Scientist: The surface to be covered combines a loop, a strand and helices of a reverse transcriptase RNase H-like domain-containing protein from Austropuccinia psidii.

The target sequence is: MTVDRVRAFESLGEALTNSPLLLMPDCKLPFQLYIDASGDGLGASLHQAQIINDKPVEGPICFISRQIKPTEARYGASQMECLCLVWALEKLNYFLEGLAFEVITDCTAVKSLVNMKTPKRHMLRWQIAIQEDRGNMTIVHKDGGIHKNKDGLSR

The starting minibinder, of 63 residues, is: NEELRRQLKYYTKKARKYHQKGIALIRDEDADDEASHREIRRNLRLHEIAFDRAKELTAILNQ

The two are predicted to dock like this:
């Protein structure tokens, strides 16, 4: 088989999937979960850093998003980001259960939700929802950065 | 090692197929019953098996 035939075959396979370039997960390695919420929607992306052929490779595994529900429209920005975390953990549990992972957010309320020993009344439901994952996640706060995942969809 | 390259191509394609199928099932808002959860986990397990084999073959071929 010539190099041109191999390249043509691989290019056809990519066209048939009709997907952006996503990194296939290595389930033995830790993940990074990026969350970002707006008044219109929730977004999350799951990333991983790998070593392939002795070279570092980093990229997204999966993107998820949804529009907010009418009952959620009353939440402030901090509450919306906490809801985003809860939703993302539920949707992506298949990758994250049993593994250590980082949560990357620009919202300090998320760190408080995860680390709070005495839950406040308005946060209790969400803290219960994440309690099985709390021991496995580390919150990484990024200053004012723009998360590129799903921003267009949340408009 | 033409046979090893053929196997690498096969397992890479399988791993990608199972990964994409698993993601599609996770995104499906109507798939929230036990059967759907089992199918998601099945595809992710099948992905893991194929991916690990492709990774092993890649290492062998690059030595």
């Amino acid at each position: 088989m010539t190099v041109d035939r191999v390249r043509a075959f691989e290019s056809l396979g990519e066209a048939l999937t009709n997907s952006p370039l996503l990194l296939m997960p290595d389930c033995k390695l830790p993940f990074q979960l990026y969350i970002d919420a707006s008044g219109d929607g929730l977004g999350a992306s799951l990333h991983q850093a790998q070593i392939i052929n002795d070279k570092p490779v980093e990229g997204p595994i999966c993107f998820i998003s949804r529009q907010i529900k009418p009952t959620e429209a009353r939440y402030g920005a901090s509450q919306m980001e906490c809801l985003c975390l809860v939703w993302a953990l539920e949707k992506l549990n298949y990758f994250l259960e049993g593994l250590a992972f980082e949560v990357i957010t620009d919202c300090t309320a998320v760190k408080s939700l995860v680390n709070m020993k005495t839950p406040k009344r308005h946060m209790l439901r969400w803290q219960i929802a994440i309690q099985e994952d709390r021991g496995n996640m580390t919150i990484v706060h990024k200053d004012g950065g723009i998360h590129k995942n799903k921003d267009g969809l949340s408009r | 090692n033409e046979e090893l390259r053929r196997q690498l191509k096969y397992y890479t394609k399988k791993a990608r197929k199972y990964h994409q199928k698993g993601i599609a099932l996770i995104r499906d808002e109507d798939a929230d019953d036990e059967a759907s959860h089992r199918e998601i986990r099945r595809n992710l397990r099948l992905h893991e098996i194929a991916f690990d084999r492709a990774k092993e073959l890649t290492a062998i071929l690059n030595q």

Colleague: The binder's two helices cover a largely hydrophobic patch of target Met24, Pro25, Cys62, Tyr94 and Phe95, with charged residues nearby. All structures and outcomes here are computed predictions, untested by experiment.

Scientist: Each variant builds on the best binder so far, the parent sequence. Binder Ile23 rests against target Cys62 and Phe95, while binder Asp52 pairs with target Lys28, near the like-charged Asp26. Does Ile23→Glu + Asp52→Glu impair binding?

Colleague: Yes, predicted binding is severely impaired, and no reliable pose emerges. Burying a charge at position 23 is a plausible cause, though neither substitution is isolated.

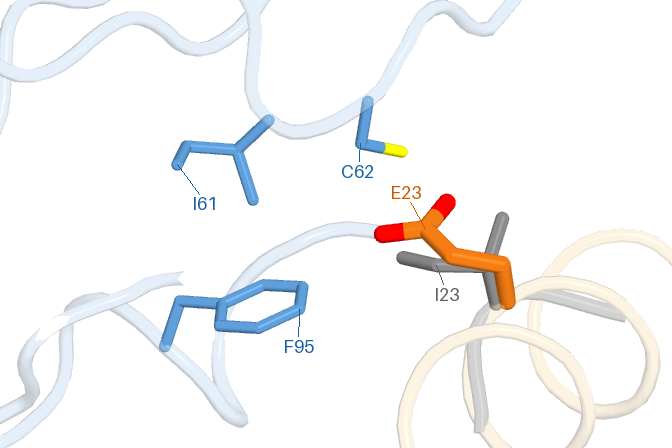
Ile23→Glu is overlaid on the parent's pose, with the old side chain gray, the new one orange, and target Ile61, Cys62 and Phe95 blue. Each close-up shows one of several predicted models, with close polar atoms joined by dashes; the text goes by what most predictions agree on, which may be fewer bonds.

Scientist: Would you estimate that Ile23→Val, at that same first-helix contact, strengthens, weakens or preserves binding?

Colleague: Weakens it greatly, by this estimate. The binder cannot be placed confidently. Valine is one carbon smaller and may underfill the site in this parent sequence.

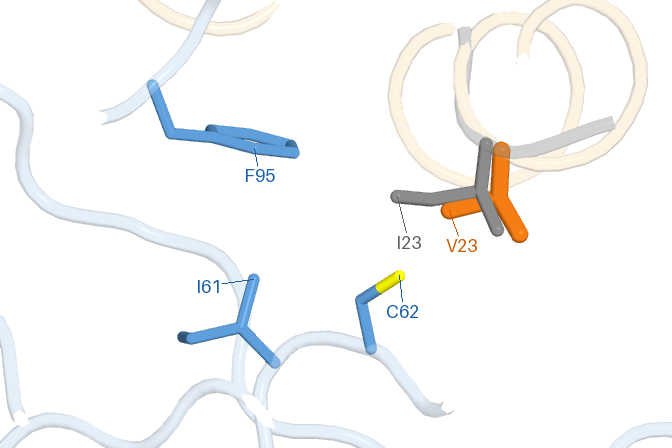
Ile23→Val is overlaid on the parent's pose beside target Ile61, Cys62 and Phe95.

Scientist: On the binder's second helix, Ile40 touches target Tyr94 and Lys55 forms a salt bridge with target Asp26. Is Ile40→Phe + Lys55→Tyr predicted to bind better?

Colleague: No, predicted far worse, with no dependable pose. Crowding by phenylalanine, loss of the charge pair, or both could be responsible.

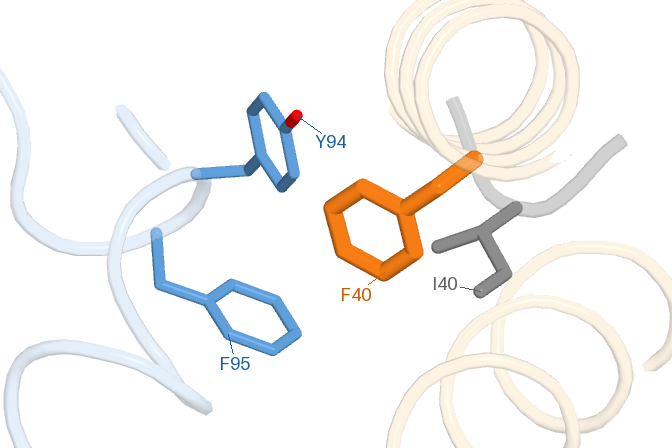
Ile40→Phe is shown with target Tyr94 and Phe95.

Scientist: Binder Lys13 has no steady target contact, while binder Arg41 lies against target Tyr94 and pairs with Glu97. Does Lys13→Thr + Arg41→Asp impair binding?

Colleague: Yes, severely in the prediction, leaving the pose uncertain. Aspartate may repel target Glu97, though threonine could also destabilize the first helix.

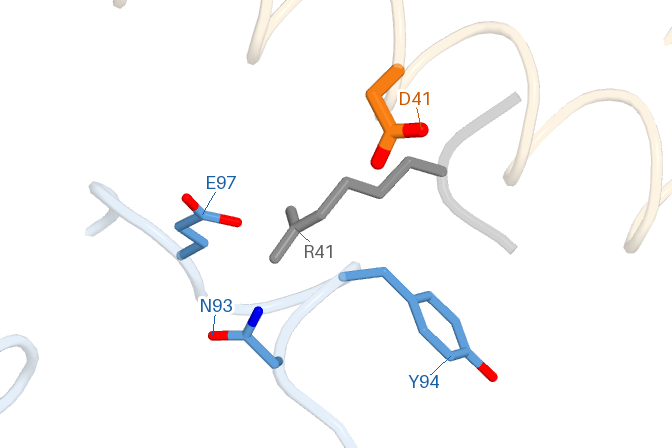
Arg41→Asp is shown with target Asn93, Tyr94 and Glu97.

Scientist: Binder Phe51, on the second helix, covers target loop residues Met24 and Asp26. What is your estimate for binding with Phe51→Asn?

Colleague: Weaker, by this estimate. The pose changes and asparagine finds no lasting contact, suggesting that this loop favors a broad ring over a small polar group.

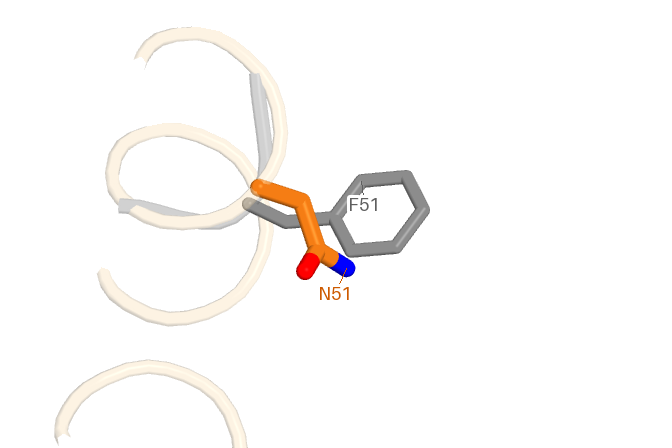
Phe51→Asn is shown with the old binder overlaid on the new pose and no target residue close enough to draw.

Scientist: Binder Glu48, on the same helix, just grazes target Cys27. Is Glu48→Met predicted to be the better binder?

Colleague: Yes, predicted better, and it becomes the parent sequence. Methionine also only grazes Cys27, so the contacts don't explain the gain.

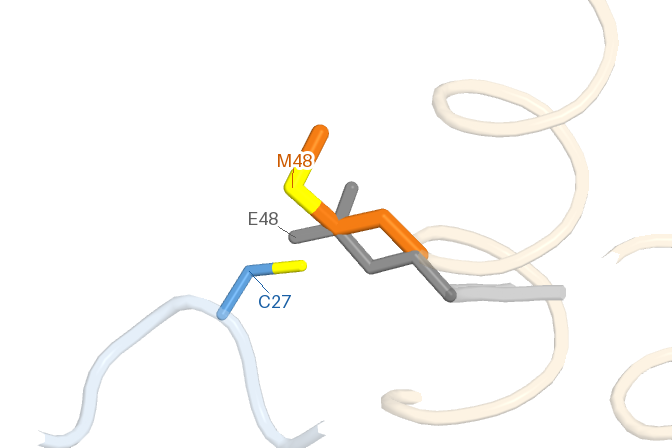
Glu48→Met is shown with target Cys27.

Scientist: Binder His47 sits against target Met24 and Pro25, hydrogen-bonding to the proline's backbone. Does His47→Tyr impair binding?

Colleague: Yes, predicted binding falls sharply. Tyrosine keeps those contacts, but binder His19 and Phe51 lose target Met24. The larger ring may disturb neighboring packing in this sequence.

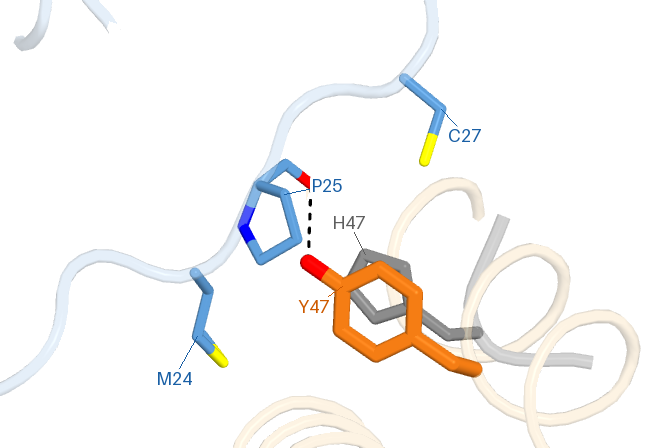
His47→Tyr is shown with target Met24, Pro25 and Cys27.

Scientist: In the Met48 parent sequence, binder Ile23 meets target Cys62 and Phe95, and binder Arg41 meets target Tyr94. Does Ile23→Val + Arg41→Tyr strengthen, weaken or preserve binding?

Colleague: Preserves it, by this estimate, so the parent sequence stays. Valine keeps only Cys62, while tyrosine touches Tyr94 and hydrogen-bonds to target Glu97. Binder Tyr41, Met48 or both may offset valine's earlier cost.

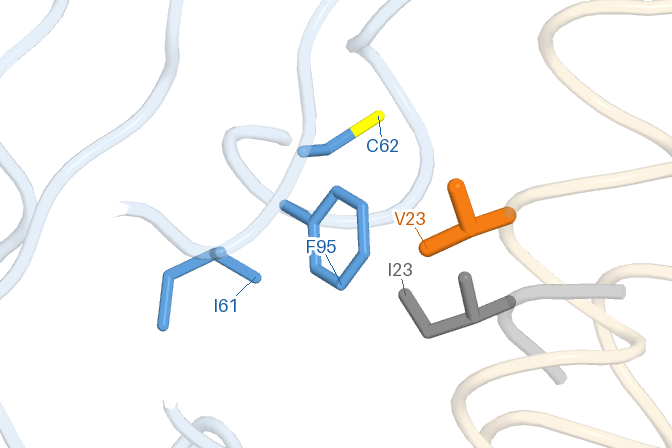
Ile23→Val is shown with target Ile61, Cys62 and Phe95.

Scientist: Binder Ile40 leans on target Tyr94. Is Ile40→Val predicted to bind better?

Colleague: No, predicted comparable, and it isn't kept. Valine still reaches Tyr94, so the extra carbon seems dispensable.

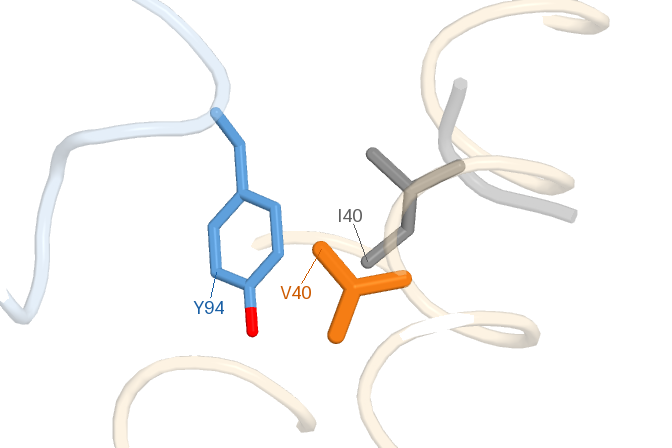
Ile40→Val is shown with target Tyr94.

Scientist: Binder Lys21 lacks a steady contact, and binder Phe51 now covers target Met24, Pro25 and Asp26. Does Lys21→Arg + Phe51→Tyr impair binding?

Colleague: No, predicted binding is intact, and the parent sequence stands. Arginine finds no partner either. Tyrosine loses Pro25 but retains Met24 and Asp26, probably because the ring is conserved.

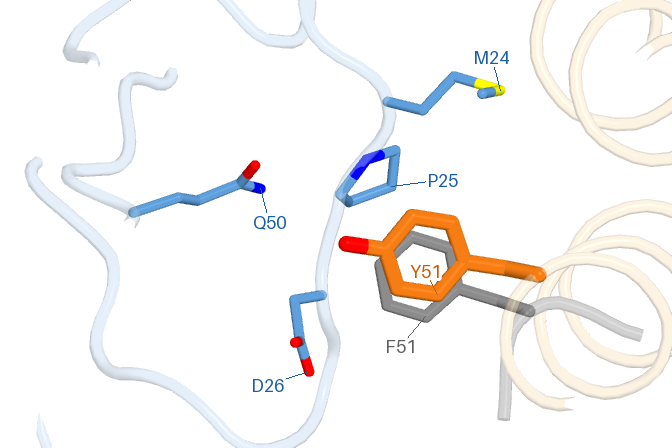
Phe51→Tyr is shown with target Met24, Pro25, Asp26 and Gln50.

Scientist: Binder Leu44 nestles against target Tyr94 and Phe95, and binder His47 holds target Met24 and Pro25. What is your estimate for binding with Leu44→Trp + His47→Ile?

Colleague: Much weaker, by this estimate, with no trustworthy pose. Tryptophan may be too bulky, and isoleucine's side chain cannot hydrogen-bond to Pro25. Either could matter.

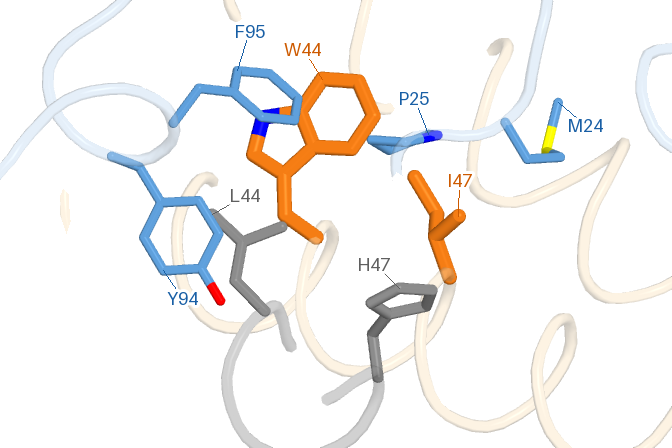
Leu44→Trp + His47→Ile is shown with target Met24, Pro25, Tyr94 and Phe95.

Scientist: Glu29, in the binder's loop, brushes target Ser65 and Arg66. Is Glu29→Asp predicted to be the better binder?

Colleague: No, predicted comparable, so it isn't carried forward. Aspartate forms a salt bridge with target Lys91, perhaps too exposed to water to add much.

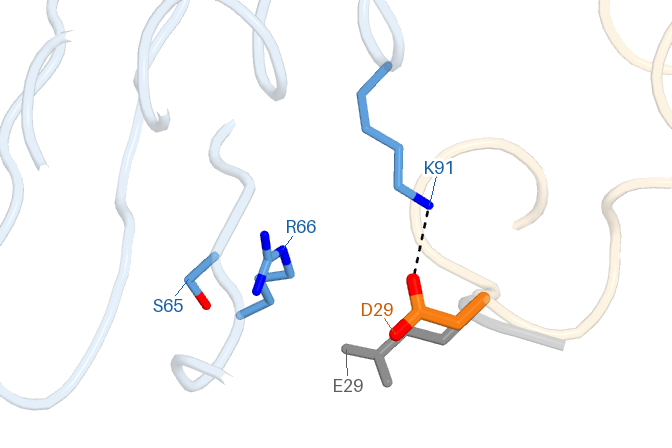
Glu29→Asp is shown with target Ser65, Arg66 and Lys91.

Scientist: Returning to the binder's ring over target Met24, Pro25 and Asp26, does Phe51→Tyr alone impair binding?

Colleague: No, modelled binding is about the same, and phenylalanine stays. Tyrosine again contacts Met24 and Asp26. This suggests that Lys21→Arg was masking no penalty.

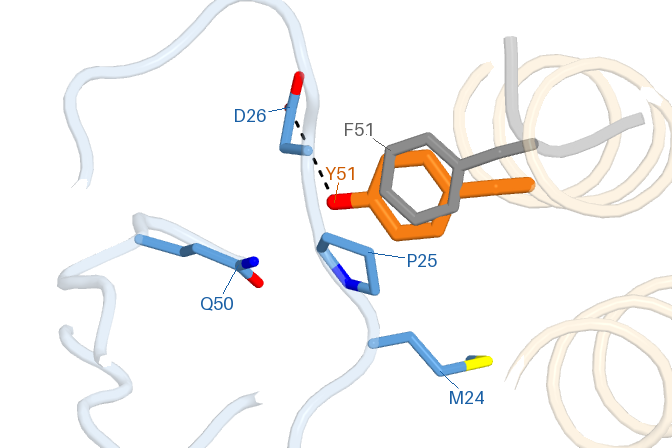
Phe51→Tyr alone is shown with target Met24, Pro25, Asp26 and Gln50.

Scientist: On the binder's first helix, His19 touches target Met24, Pro25 and Ile61, hydrogen-bonding to the Ile61 backbone. Binder Ile23 touches target Cys62 and Phe95. Does His19→Leu + Ile23→Leu strengthen, weaken or preserve binding?

Colleague: Strengthens it, by this estimate, and both join Met48 in the parent sequence. Binder Leu19 trades Ile61 and the hydrogen bond for Phe95, while binder Leu23 keeps both partners. Fuller hydrophobic coverage of Phe95 may help, but neither leucine can take sole credit.

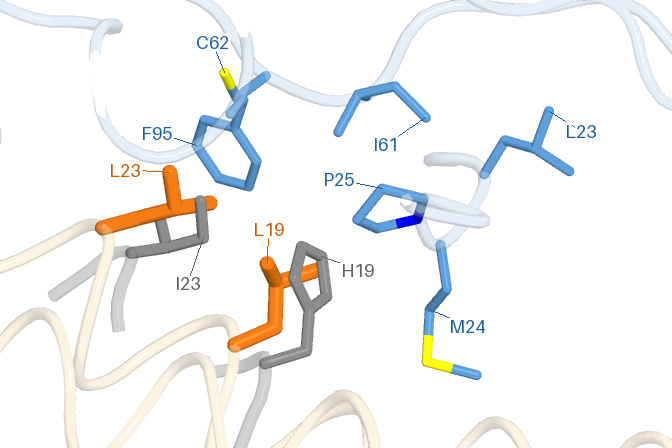
His19→Leu + Ile23→Leu is shown with target Met24, Pro25, Ile61, Cys62 and Phe95.

Scientist: Binder Arg16 skims target Ser19, Leu22 and Met24, while binder Gln20 has no stable contact. Is Arg16→Phe + Gln20→Tyr predicted to bind better?

Colleague: No, predicted far worse. Phenylalanine settles on Met24 and tyrosine grazes Leu22, but binder Leu19 loses target Met24 and binder Asn62 loses target Asn53. The added rings may displace existing packing.

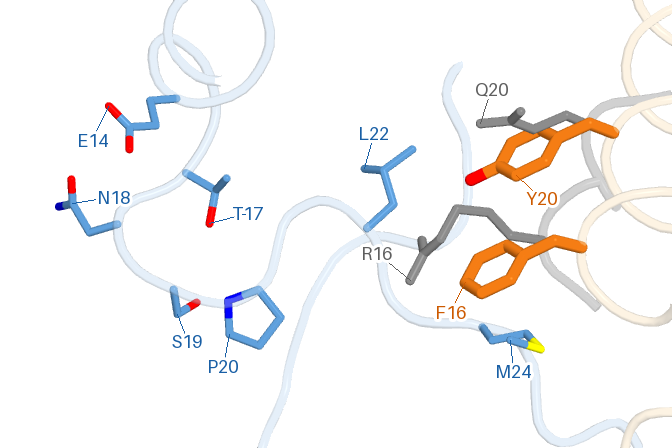
Arg16→Phe + Gln20→Tyr is shown with target residues including Ser19, Leu22 and Met24.

Scientist: Gly22, in the binder's first helix, makes no steady contact. Binder His47 still touches target Met24 and Pro25, with its hydrogen bond intact. Does Gly22→Ala + His47→Tyr impair binding?

Colleague: No, it improves predicted binding, and both are kept. Tyrosine retains those contacts and adds target Cys27, although binder Ala15 and Leu19 lose target Met24. Ala22 has no steady target contact but may stabilize the binder's helix. Since His47→Tyr alone fared badly earlier, the alanine, the two leucines or all three may accommodate it.

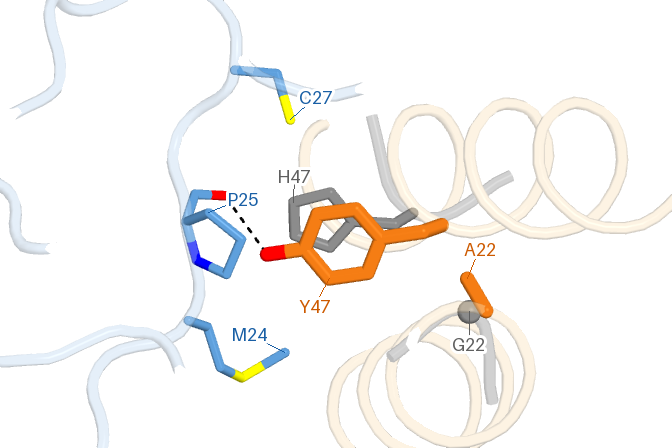
Gly22→Ala + His47→Tyr is shown with target Met24, Pro25 and Cys27.

Scientist: Which design is best overall?

Colleague: That last variant, carrying His19→Leu + Gly22→Ala + Ile23→Leu + His47→Tyr + Glu48→Met. It is predicted to bind far better than the start, with a confidently modelled interface.

Its sequence is: NEELRRQLKYYTKKARKYLQKALALIRDEDADDEASHREIRRNLRLYMIAFDRAKELTAILNQ

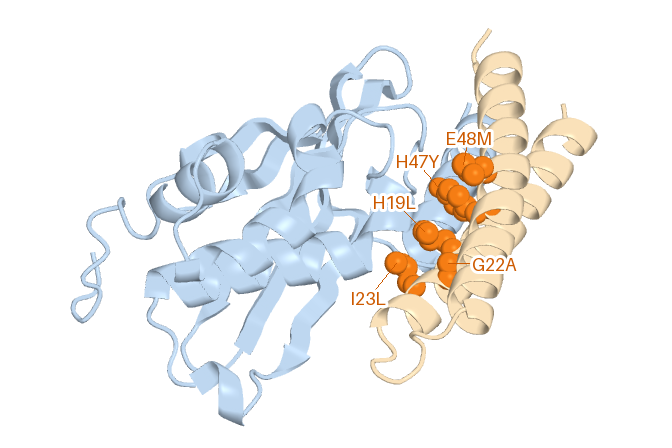
The final complex shows the target in pale blue and the binder in pale orange, with side chains that differ from the start as orange spheres.

Scientist: What does this target want from a binder?

Colleague: The predictions favor aliphatic side chains around target Tyr94 and Phe95, supplied by binder Leu19, Leu23, Ile26, Leu44 and isoleucine or valine at 40. Along the target's Met24 to Cys27 loop, they favor phenylalanine or tyrosine at binder position 51, methionine at 48 and a hydrogen-bonding ring at 47. Around this core, binder Arg41, Asp52 and Lys55 pair with target Glu97, Lys28 and Asp26, respectively.

They argue against a small polar residue at binder position 51. From paired substitutions, and so less certainly, they also disfavor acids at 23 or 41 and bulky rings at 16, 20, 40 or 44. Valine at 23 and tyrosine at 47 depend on the surrounding sequence, so each needs judging in the binder that will carry it.